Student: The target is a cupin domain-containing protein from Bacteroidota: MNNSKFAQMNQLPHLQVGNLKLFPFAGDKLMTVQADLPKGSIAAKHSHPHEQMSYVVKGQVKVRMKGEEFTLSQGGVVHFPSNEEHELEAVEDTLLLDIFTPVREDFIQKLKEAAK
The starting binder is: MNKKIQKILDEFVEEMAPVALASEEVDEAMLQKQIKKLKKLSEEEQKLFKKQALEYMKQDPEILSKESLEYIAKVLAKTILVEAREKAAQ

A model of the two together, with the target as the first chain:
Amino acid sequence: MNNSKFAQMNQLPHLQVGNLKLFPFAGDKLMTVQADLPKGSIAAKHSHPHEQMSYVVKGQVKVRMKGEEFTLSQGGVVHFPSNEEHELEAVEDTLLLDIFTPVREDFIQKLKEAAK
Amino acid sequence: MNKKIQKILDEFVEEMAPVALASEEVDEAMLQKQIKKLKKLSEEEQKLFKKQALEYMKQDPEILSKESLEYIAKVLAKTILVEAREKAAQ
Repeated sequence: MNNSKFAQMNQLPHLQVGNLKLFPFAGDKLMTVQADLPKGSIAAKHSHPHEQMSYVVKGQVKVRMKGEEFTLSQGGVVHFPSNEEHELEAVEDTLLLDIFTPVREDFIQKLKEAAK
Repeated sequence: MNKKIQKILDEFVEEMAPVALASEEVDEAMLQKQIKKLKKLSEEEQKLFKKQALEYMKQDPEILSKESLEYIAKVLAKTILVEAREKAAQ
């Protein structure tokens, strides 16, 4: 259940995208997403109008953006401006905390569709 | 859904699945063999394969279907490998 004050992220419904599990928690203008990336999984190349920060809580990811590739480990953070094309590949089991503004309404809609 | 394309996708999944042991890497030779087979399809059939592969992976086909067949095939192969490892760990 998505609540404006608090939640335990792993008790919320999640989206399955490829091998990734995404646990969104929405405020009014911000959204956090816990992203579980098993080793070897890819958040395939995409872009969206939402500005994003991705923080590596645990693990290691390769980030591909602007024709470059670099690796982030625990404590690393990357900024994806609006409409910036990006791809992430988990080098090991990885836990990301993603932050979006505005709220990813597409994720909310997908959660509604999955809740049948 | 085109049954010919679904069969081709099913065969891709079967061929790219790791054999018994914990494989950490995609078999690049097999991937290139599969891509070569897919390239023999008409352009319309290749687009259908990409769309069906993205649906299989639960990826957004409207965003990703513009990517090359090679890219989609690589992502699919990695998805299959990770799925197999996750099942073996259960």

Tutor: All structures and binding outcomes here are computed predictions, not measurements.

Student: The first candidate has p.Lys58Asn and p.Glu67Asn. In the binder's loops, Lys58 touches target Gln16, while Glu67 forms a salt bridge with target Lys45 but sits near target Glu85. What outcome would you anticipate?

Tutor: A large predicted improvement, making this the baseline. Asn58 and Asn67 hydrogen-bond to the backbone of target Gln16 and Lys45, respectively, and binder Leu64 gains contact with target His46. Short amides may suit this backbone, and removing Glu67 probably relieves charge repulsion.

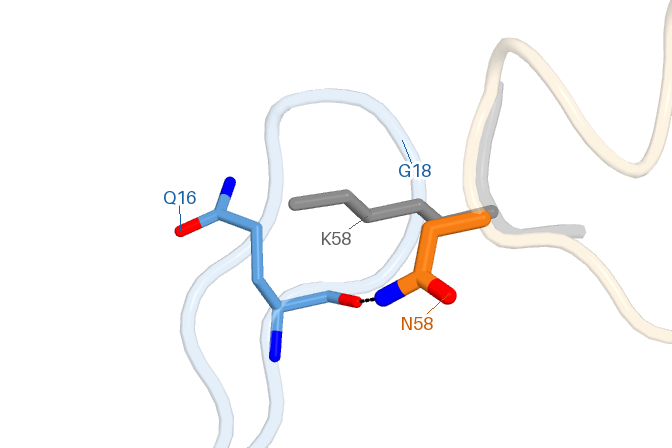
Here p.Lys58Asn appears near target Gln16 and Gly18, with the old side chain gray, the new orange and target residues blue. The close-ups each come from a single predicted structure, whose polar contacts are dashed; the text goes by what most predictions agree on, which may be fewer bonds.

Student: Suppose helix 5 receives p.Val82Glu, p.Glu83Gln and p.Arg85Leu. Val82 nestles against target Asn19, Pro38, Gly40 and Ser41, Glu83 grazes target Asn19, and Arg85 hydrogen-bonds to target Lys39's backbone. What happens?

Tutor: Binding is predicted to weaken greatly, and the binder cannot be placed reliably. Burying a charge in Val82's snug site may be costly.

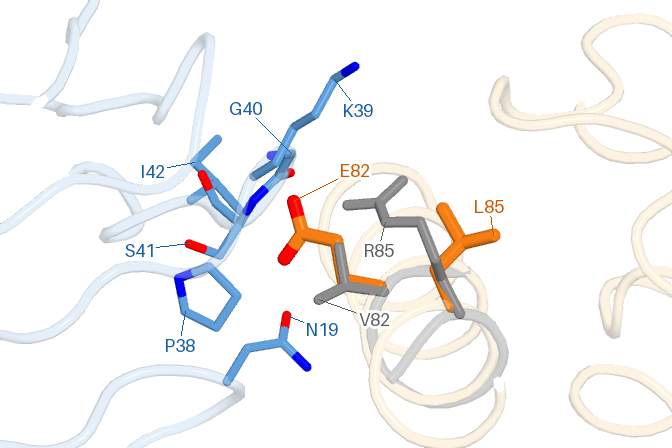
Changes p.Val82Glu and p.Arg85Leu, with target Asn19, Pro38 and Lys39.

Student: How do p.Lys66Thr, p.Tyr71Ser and p.Glu83Gly alter the interaction? Lys66 and Glu83 only brush the target. Tyr71, in helix 5, lies against target Lys45 and Glu87, hydrogen-bonding to both.

Tutor: The modelled interaction is greatly diminished. Thr66 gains hydrogen bonds to target Lys45, but Ser71 holds no lasting contact. Serine is probably too short to replace tyrosine's ring and far-reaching hydroxyl.

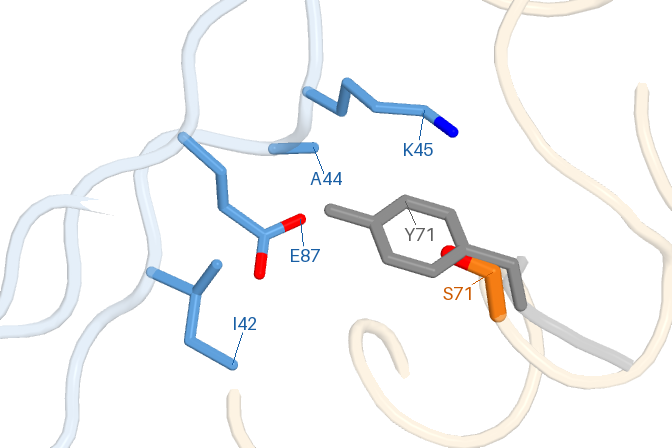
Change p.Tyr71Ser, with target Lys45 and Glu87.

Student: Gain, loss or no change from p.Gln59Tyr, p.Thr79Asn and p.Ile80Val? Loop residue Gln59 skims target Val17, Gly18 and Ala44, Thr79's backbone hydrogen-bonds to target Asn19, and Ile80 has no regular partner.

Tutor: Essentially no predicted change, so the baseline stays. Tyr59 settles against those three neighbours and hydrogen-bonds to the backbone of target Ile42 and Ala44, while Asn79 keeps threonine's contacts. Why the additions bring no benefit is unclear.

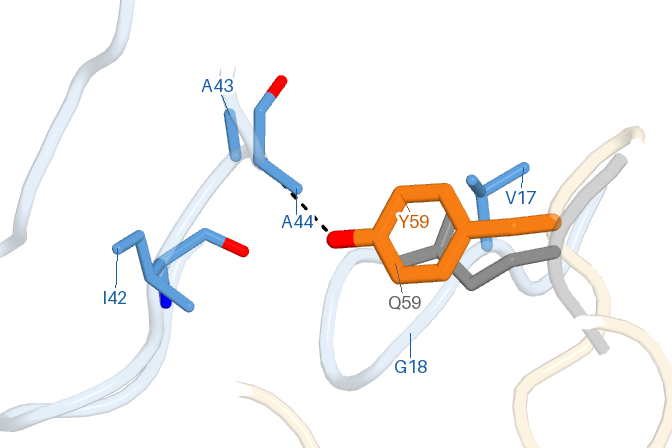
Change p.Gln59Tyr, with target Val17, Gly18, Ile42 and Ala44.

Student: What would you anticipate from p.Asp60Ala, p.Thr79Tyr and p.Arg85Leu? Loop residue Asp60 forms a salt bridge with target Lys110, while Thr79 and Arg85 bond to target Asn19 and Lys39.

Tutor: A steep predicted decline, with no dependable binding arrangement. Alanine and leucine cannot make the old side-chain bonds, and tyrosine may crowd target Asn19, but their effects cannot be separated.

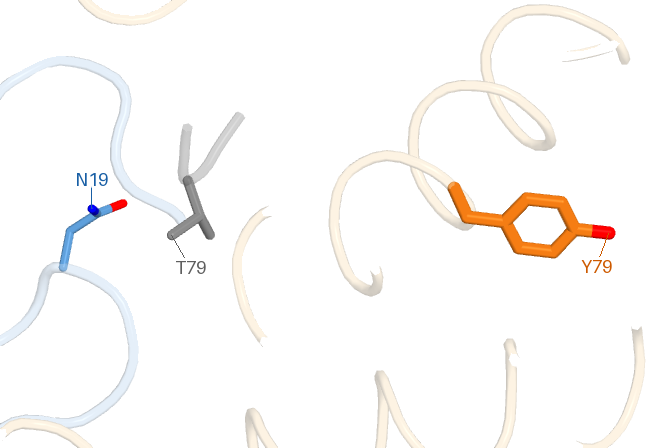
Change p.Thr79Tyr, with target Asn19.

Student: Suppose p.Met57Ile, p.Val75Ile and p.Lys78Val are introduced. Met57, in helix 3, bonds backbone to backbone with target Gly18. In helix 5, Val75 touches target Ile42 and Ala44, and Lys78 touches target Ile42 and pairs with target Glu89. What happens?

Tutor: Predicted binding weakens sharply. Both isoleucines preserve the old contacts, but Val78 loses the salt bridge, and packing against target His46 and Asn19 loosens elsewhere. The missing positive charge plausibly contributes.

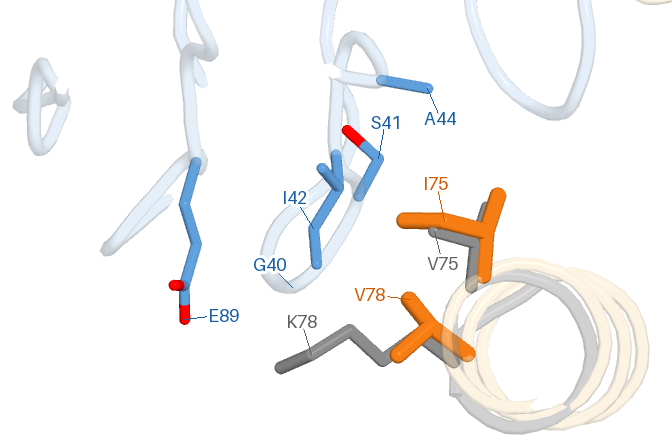
Changes p.Lys78Val and p.Val75Ile, with target Ile42, Ala44 and Glu89.

Student: How do p.Met30Glu, p.Gln59Tyr and p.Thr79Asn alter the interaction? Met30, in helix 2, has no stable target contact, Gln59 makes only glancing ones, and Thr79 meets target Asn19.

Tutor: The predicted interaction is about the same. Tyr59 again adds packing and backbone bonds, and Asn79 adds a hydrogen bond to target Asn19. Such bonds may merely replace bonds to water.

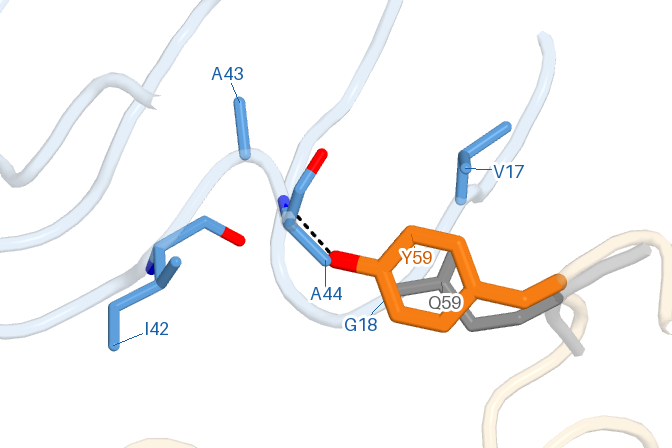
Change p.Gln59Tyr, with target Val17, Ile42 and Ala44.

Student: Gain, loss or no change from p.Asp60Glu and p.Arg85Ser? The old residues bond to target Lys110 and Lys39, respectively.

Tutor: A predicted loss. Glu60 keeps the salt bridge and rests against target Lys110, while Ser85 loses touch with the target. Either the longer acid or the shortened residue 85 could be responsible.

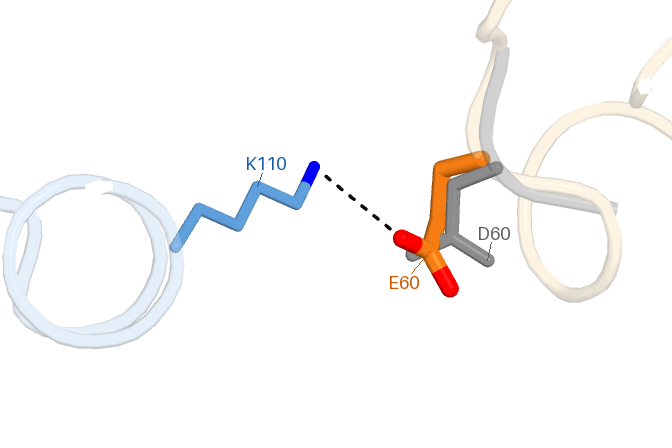
Change p.Asp60Glu, with target Lys110.

Student: What would you anticipate from p.Arg85Glu and p.Glu86Ile? Arg85 reaches target Lys39's backbone, and neighbouring Glu86 leans on target Pro38.

Tutor: Essentially no change in predicted binding. Glu85 loses the hydrogen bond, and Ile86 stays against target Pro38. Arg85 therefore seems dispensable, at least alongside Ile86.

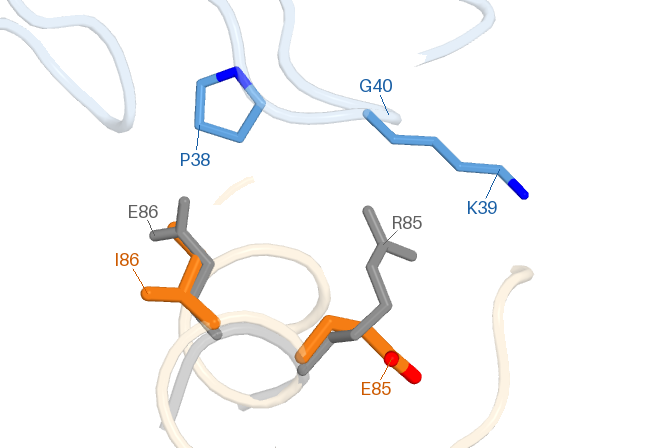
Changes p.Glu86Ile and p.Arg85Glu, with target Pro38 and Lys39.

Student: Suppose the binder takes p.Lys33Glu, p.Leu64Phe and p.Val82Ile. Lys33, in helix 2, lacks a target partner, Leu64, in helix 4, touches target Ala44 and His46, and Val82 sits by target Pro38. What happens?

Tutor: Little change is predicted. Phe64 and Ile82 keep the old contacts, suggesting that both sites accept somewhat larger hydrophobic side chains.

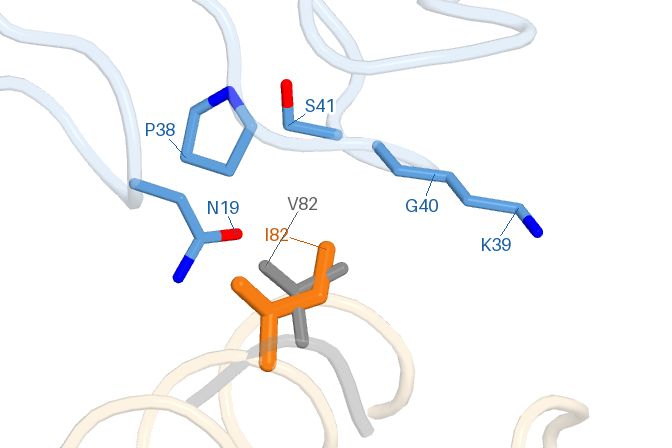
Change p.Val82Ile, with target Asn19, Pro38, Gly40 and Ser41.

Student: How do p.Val75Leu, p.Lys78Arg and p.Glu83Gln alter the interaction? Val75 and Lys78 meet the target strand at Ile42, Lys78 also pairs with target Glu89, and Glu83 grazes target Asn19.

Tutor: The predicted interaction is enhanced, and this candidate becomes the baseline. Leu75 keeps valine's contacts, and Gln83 remains peripheral. Arg78 keeps lysine's contacts while also touching target Gly40 and hydrogen-bonding to its backbone. Arginine's broad guanidinium group can probably serve both acid and backbone, and leucine may fit the nonpolar surface better.

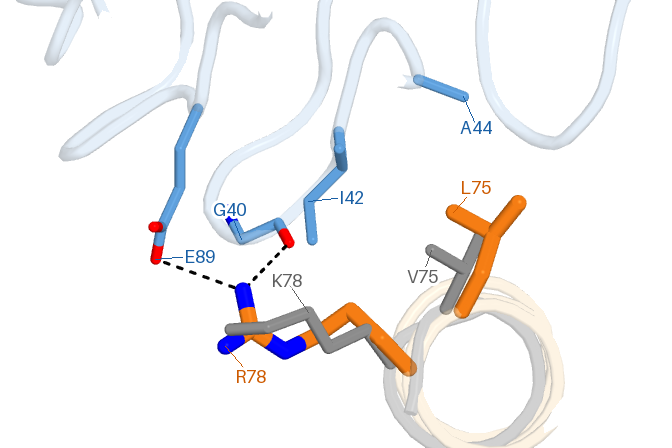
Changes p.Lys78Arg and p.Val75Leu, with target Gly40, Ile42, Ala44 and Glu89.

Student: Gain, loss or no change from p.Gln59Ile, p.Ile63Leu and p.Leu75Val? Gln59 skims the target, Ile63, in helix 4, touches target His46, and Leu75 covers target Ile42 and Ala44.

Tutor: A predicted loss. Ile59 and Leu63 behave like their predecessors, but Val75 no longer reaches target Ile42. Binder Asp60 also loses its salt bridge and Leu64 its packing, so the fit may loosen more widely.

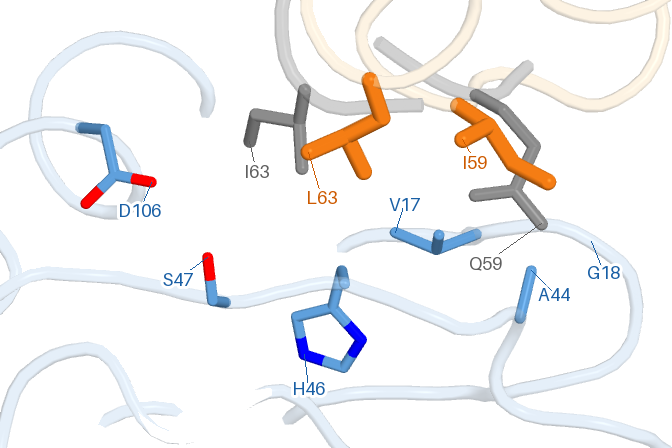
Changes p.Ile63Leu and p.Gln59Ile, with target Val17, Ala44 and His46.

Student: What would you anticipate from p.Leu64Tyr and p.Thr79Asn? In this baseline, Leu64 rests only on target Ala44, and Thr79's backbone bonds to target Asn19.

Tutor: Essentially no predicted change. Tyr64 also reaches target His46, and Asn79 adds a hydrogen bond to target Asn19. Both seem tolerated without being useful.

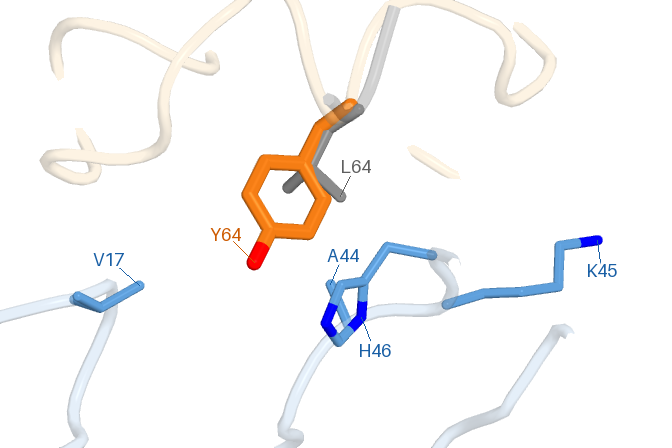
Change p.Leu64Tyr, with target Ala44 and His46.

Student: Suppose p.Leu64Tyr, beside target Ala44, comes with p.Glu24Asp instead. Loop residue Glu24 has no persistent target contact in the baseline. What happens?

Tutor: Predicted binding hardly moves. Tyr64 again reaches target His46, and Asp24 forms a salt bridge with target Lys39, perhaps too exposed to water to add much.

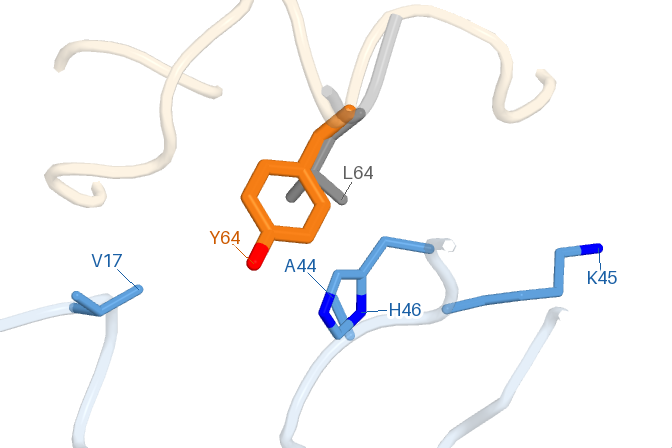
Change p.Leu64Tyr, with target Val17, Ala44 and His46.

Student: How do p.Leu75Val and p.Arg78Lys alter the interaction? Leu75 covers target Ile42 and Ala44, while Arg78 engages target Gly40, Ile42 and Glu89.

Tutor: The modelled interaction is diminished. Val75 retains both contacts, and Lys78 keeps the salt bridge but loses target Gly40. Since binder Gln83 remains, the earlier gain likely comes from Leu75, Arg78 or both.

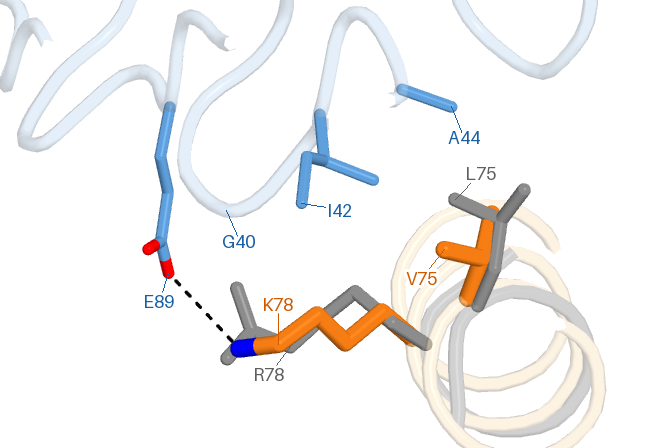
Changes p.Arg78Lys and p.Leu75Val, with target Gly40, Ile42 and Glu89.

Student: Gain, loss or no change from p.Asp10Glu, p.Gln83Glu and p.Glu86Gln? Asp10, in helix 1, lacks a target partner, Gln83 grazes target Asn19, and Glu86 touches target Pro38 near target Asp93.

Tutor: No appreciable predicted change. Gln86 keeps the proline contact and removes a negative charge near target Asp93, suggesting that this repulsion matters little.

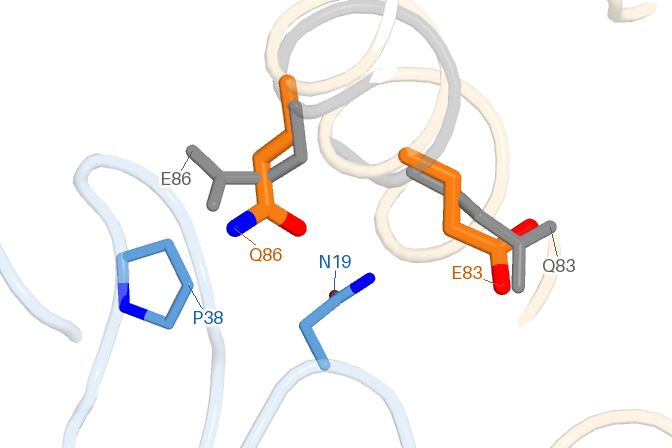
Changes p.Glu86Gln and p.Gln83Glu, with target Asn19 and Pro38.

Student: What would you anticipate from p.Tyr71Ser and p.Arg85Ala? Tyr71 engages target Lys45 and Glu87, and Arg85 bonds to target Lys39's backbone.

Tutor: A large predicted decline, leaving the binder's placement uncertain. Both candidates with Ser71 fare badly, whereas Arg85 is sometimes replaceable, so losing tyrosine is the likelier cause.

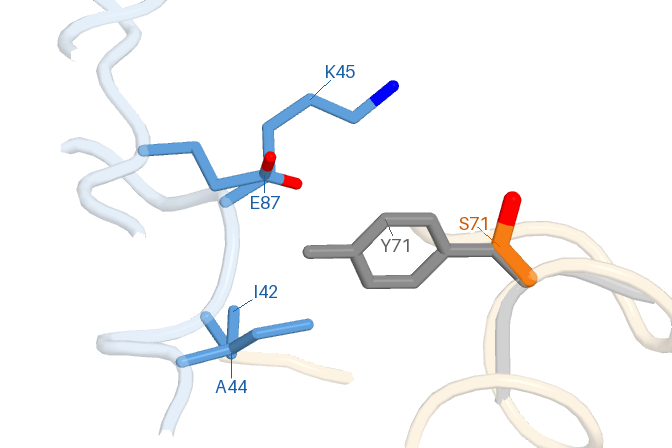
Change p.Tyr71Ser, with target Ile42, Lys45 and Glu87.

Student: Which design is best overall?

Tutor: The one carrying p.Lys58Asn, p.Glu67Asn, p.Val75Leu, p.Lys78Arg and p.Glu83Gln. It has a confidently modelled interface and is predicted to bind far better than the starting binder: MNKKIQKILDEFVEEMAPVALASEEVDEAMLQKQIKKLKKLSEEEQKLFKKQALEYMNQDPEILSKNSLEYIAKLLARTILVQAREKAAQ

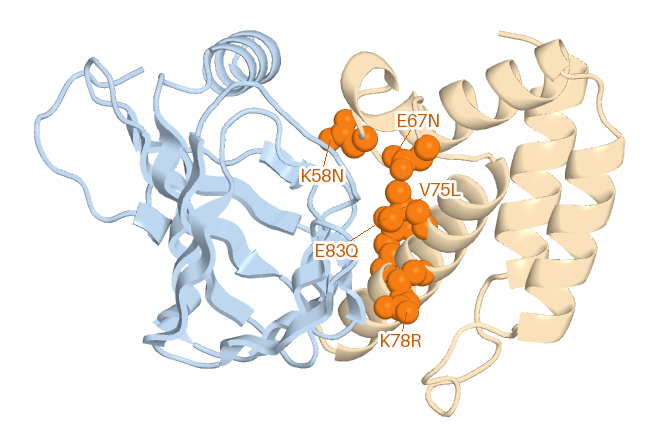
The whole final complex, with the target pale blue, the binder pale orange and side chains that differ from the start as orange spheres.

Student: What does this target want from a binder?

Tutor: The predictions favor side chains that bond to its backbone and cover the surface around Ile42. In the binder's loops, that means the Asn58 and Asn67 pair, with Asp60 retained opposite target Lys110. Along helix 5, it means aromatic Tyr71 against target Lys45 and Glu87, hydrophobic Leu75 together with Arg78 reaching target Gly40 and Glu89, and valine or isoleucine at 82.

Binder positions 59 and 64 accept aromatic rings, though their extra contacts bring no predicted gain. The predictions argue against serine at 71, valine at 78, tyrosine at 79, glutamate at 82 and alanine at 60, with the caution that each appears only alongside other changes.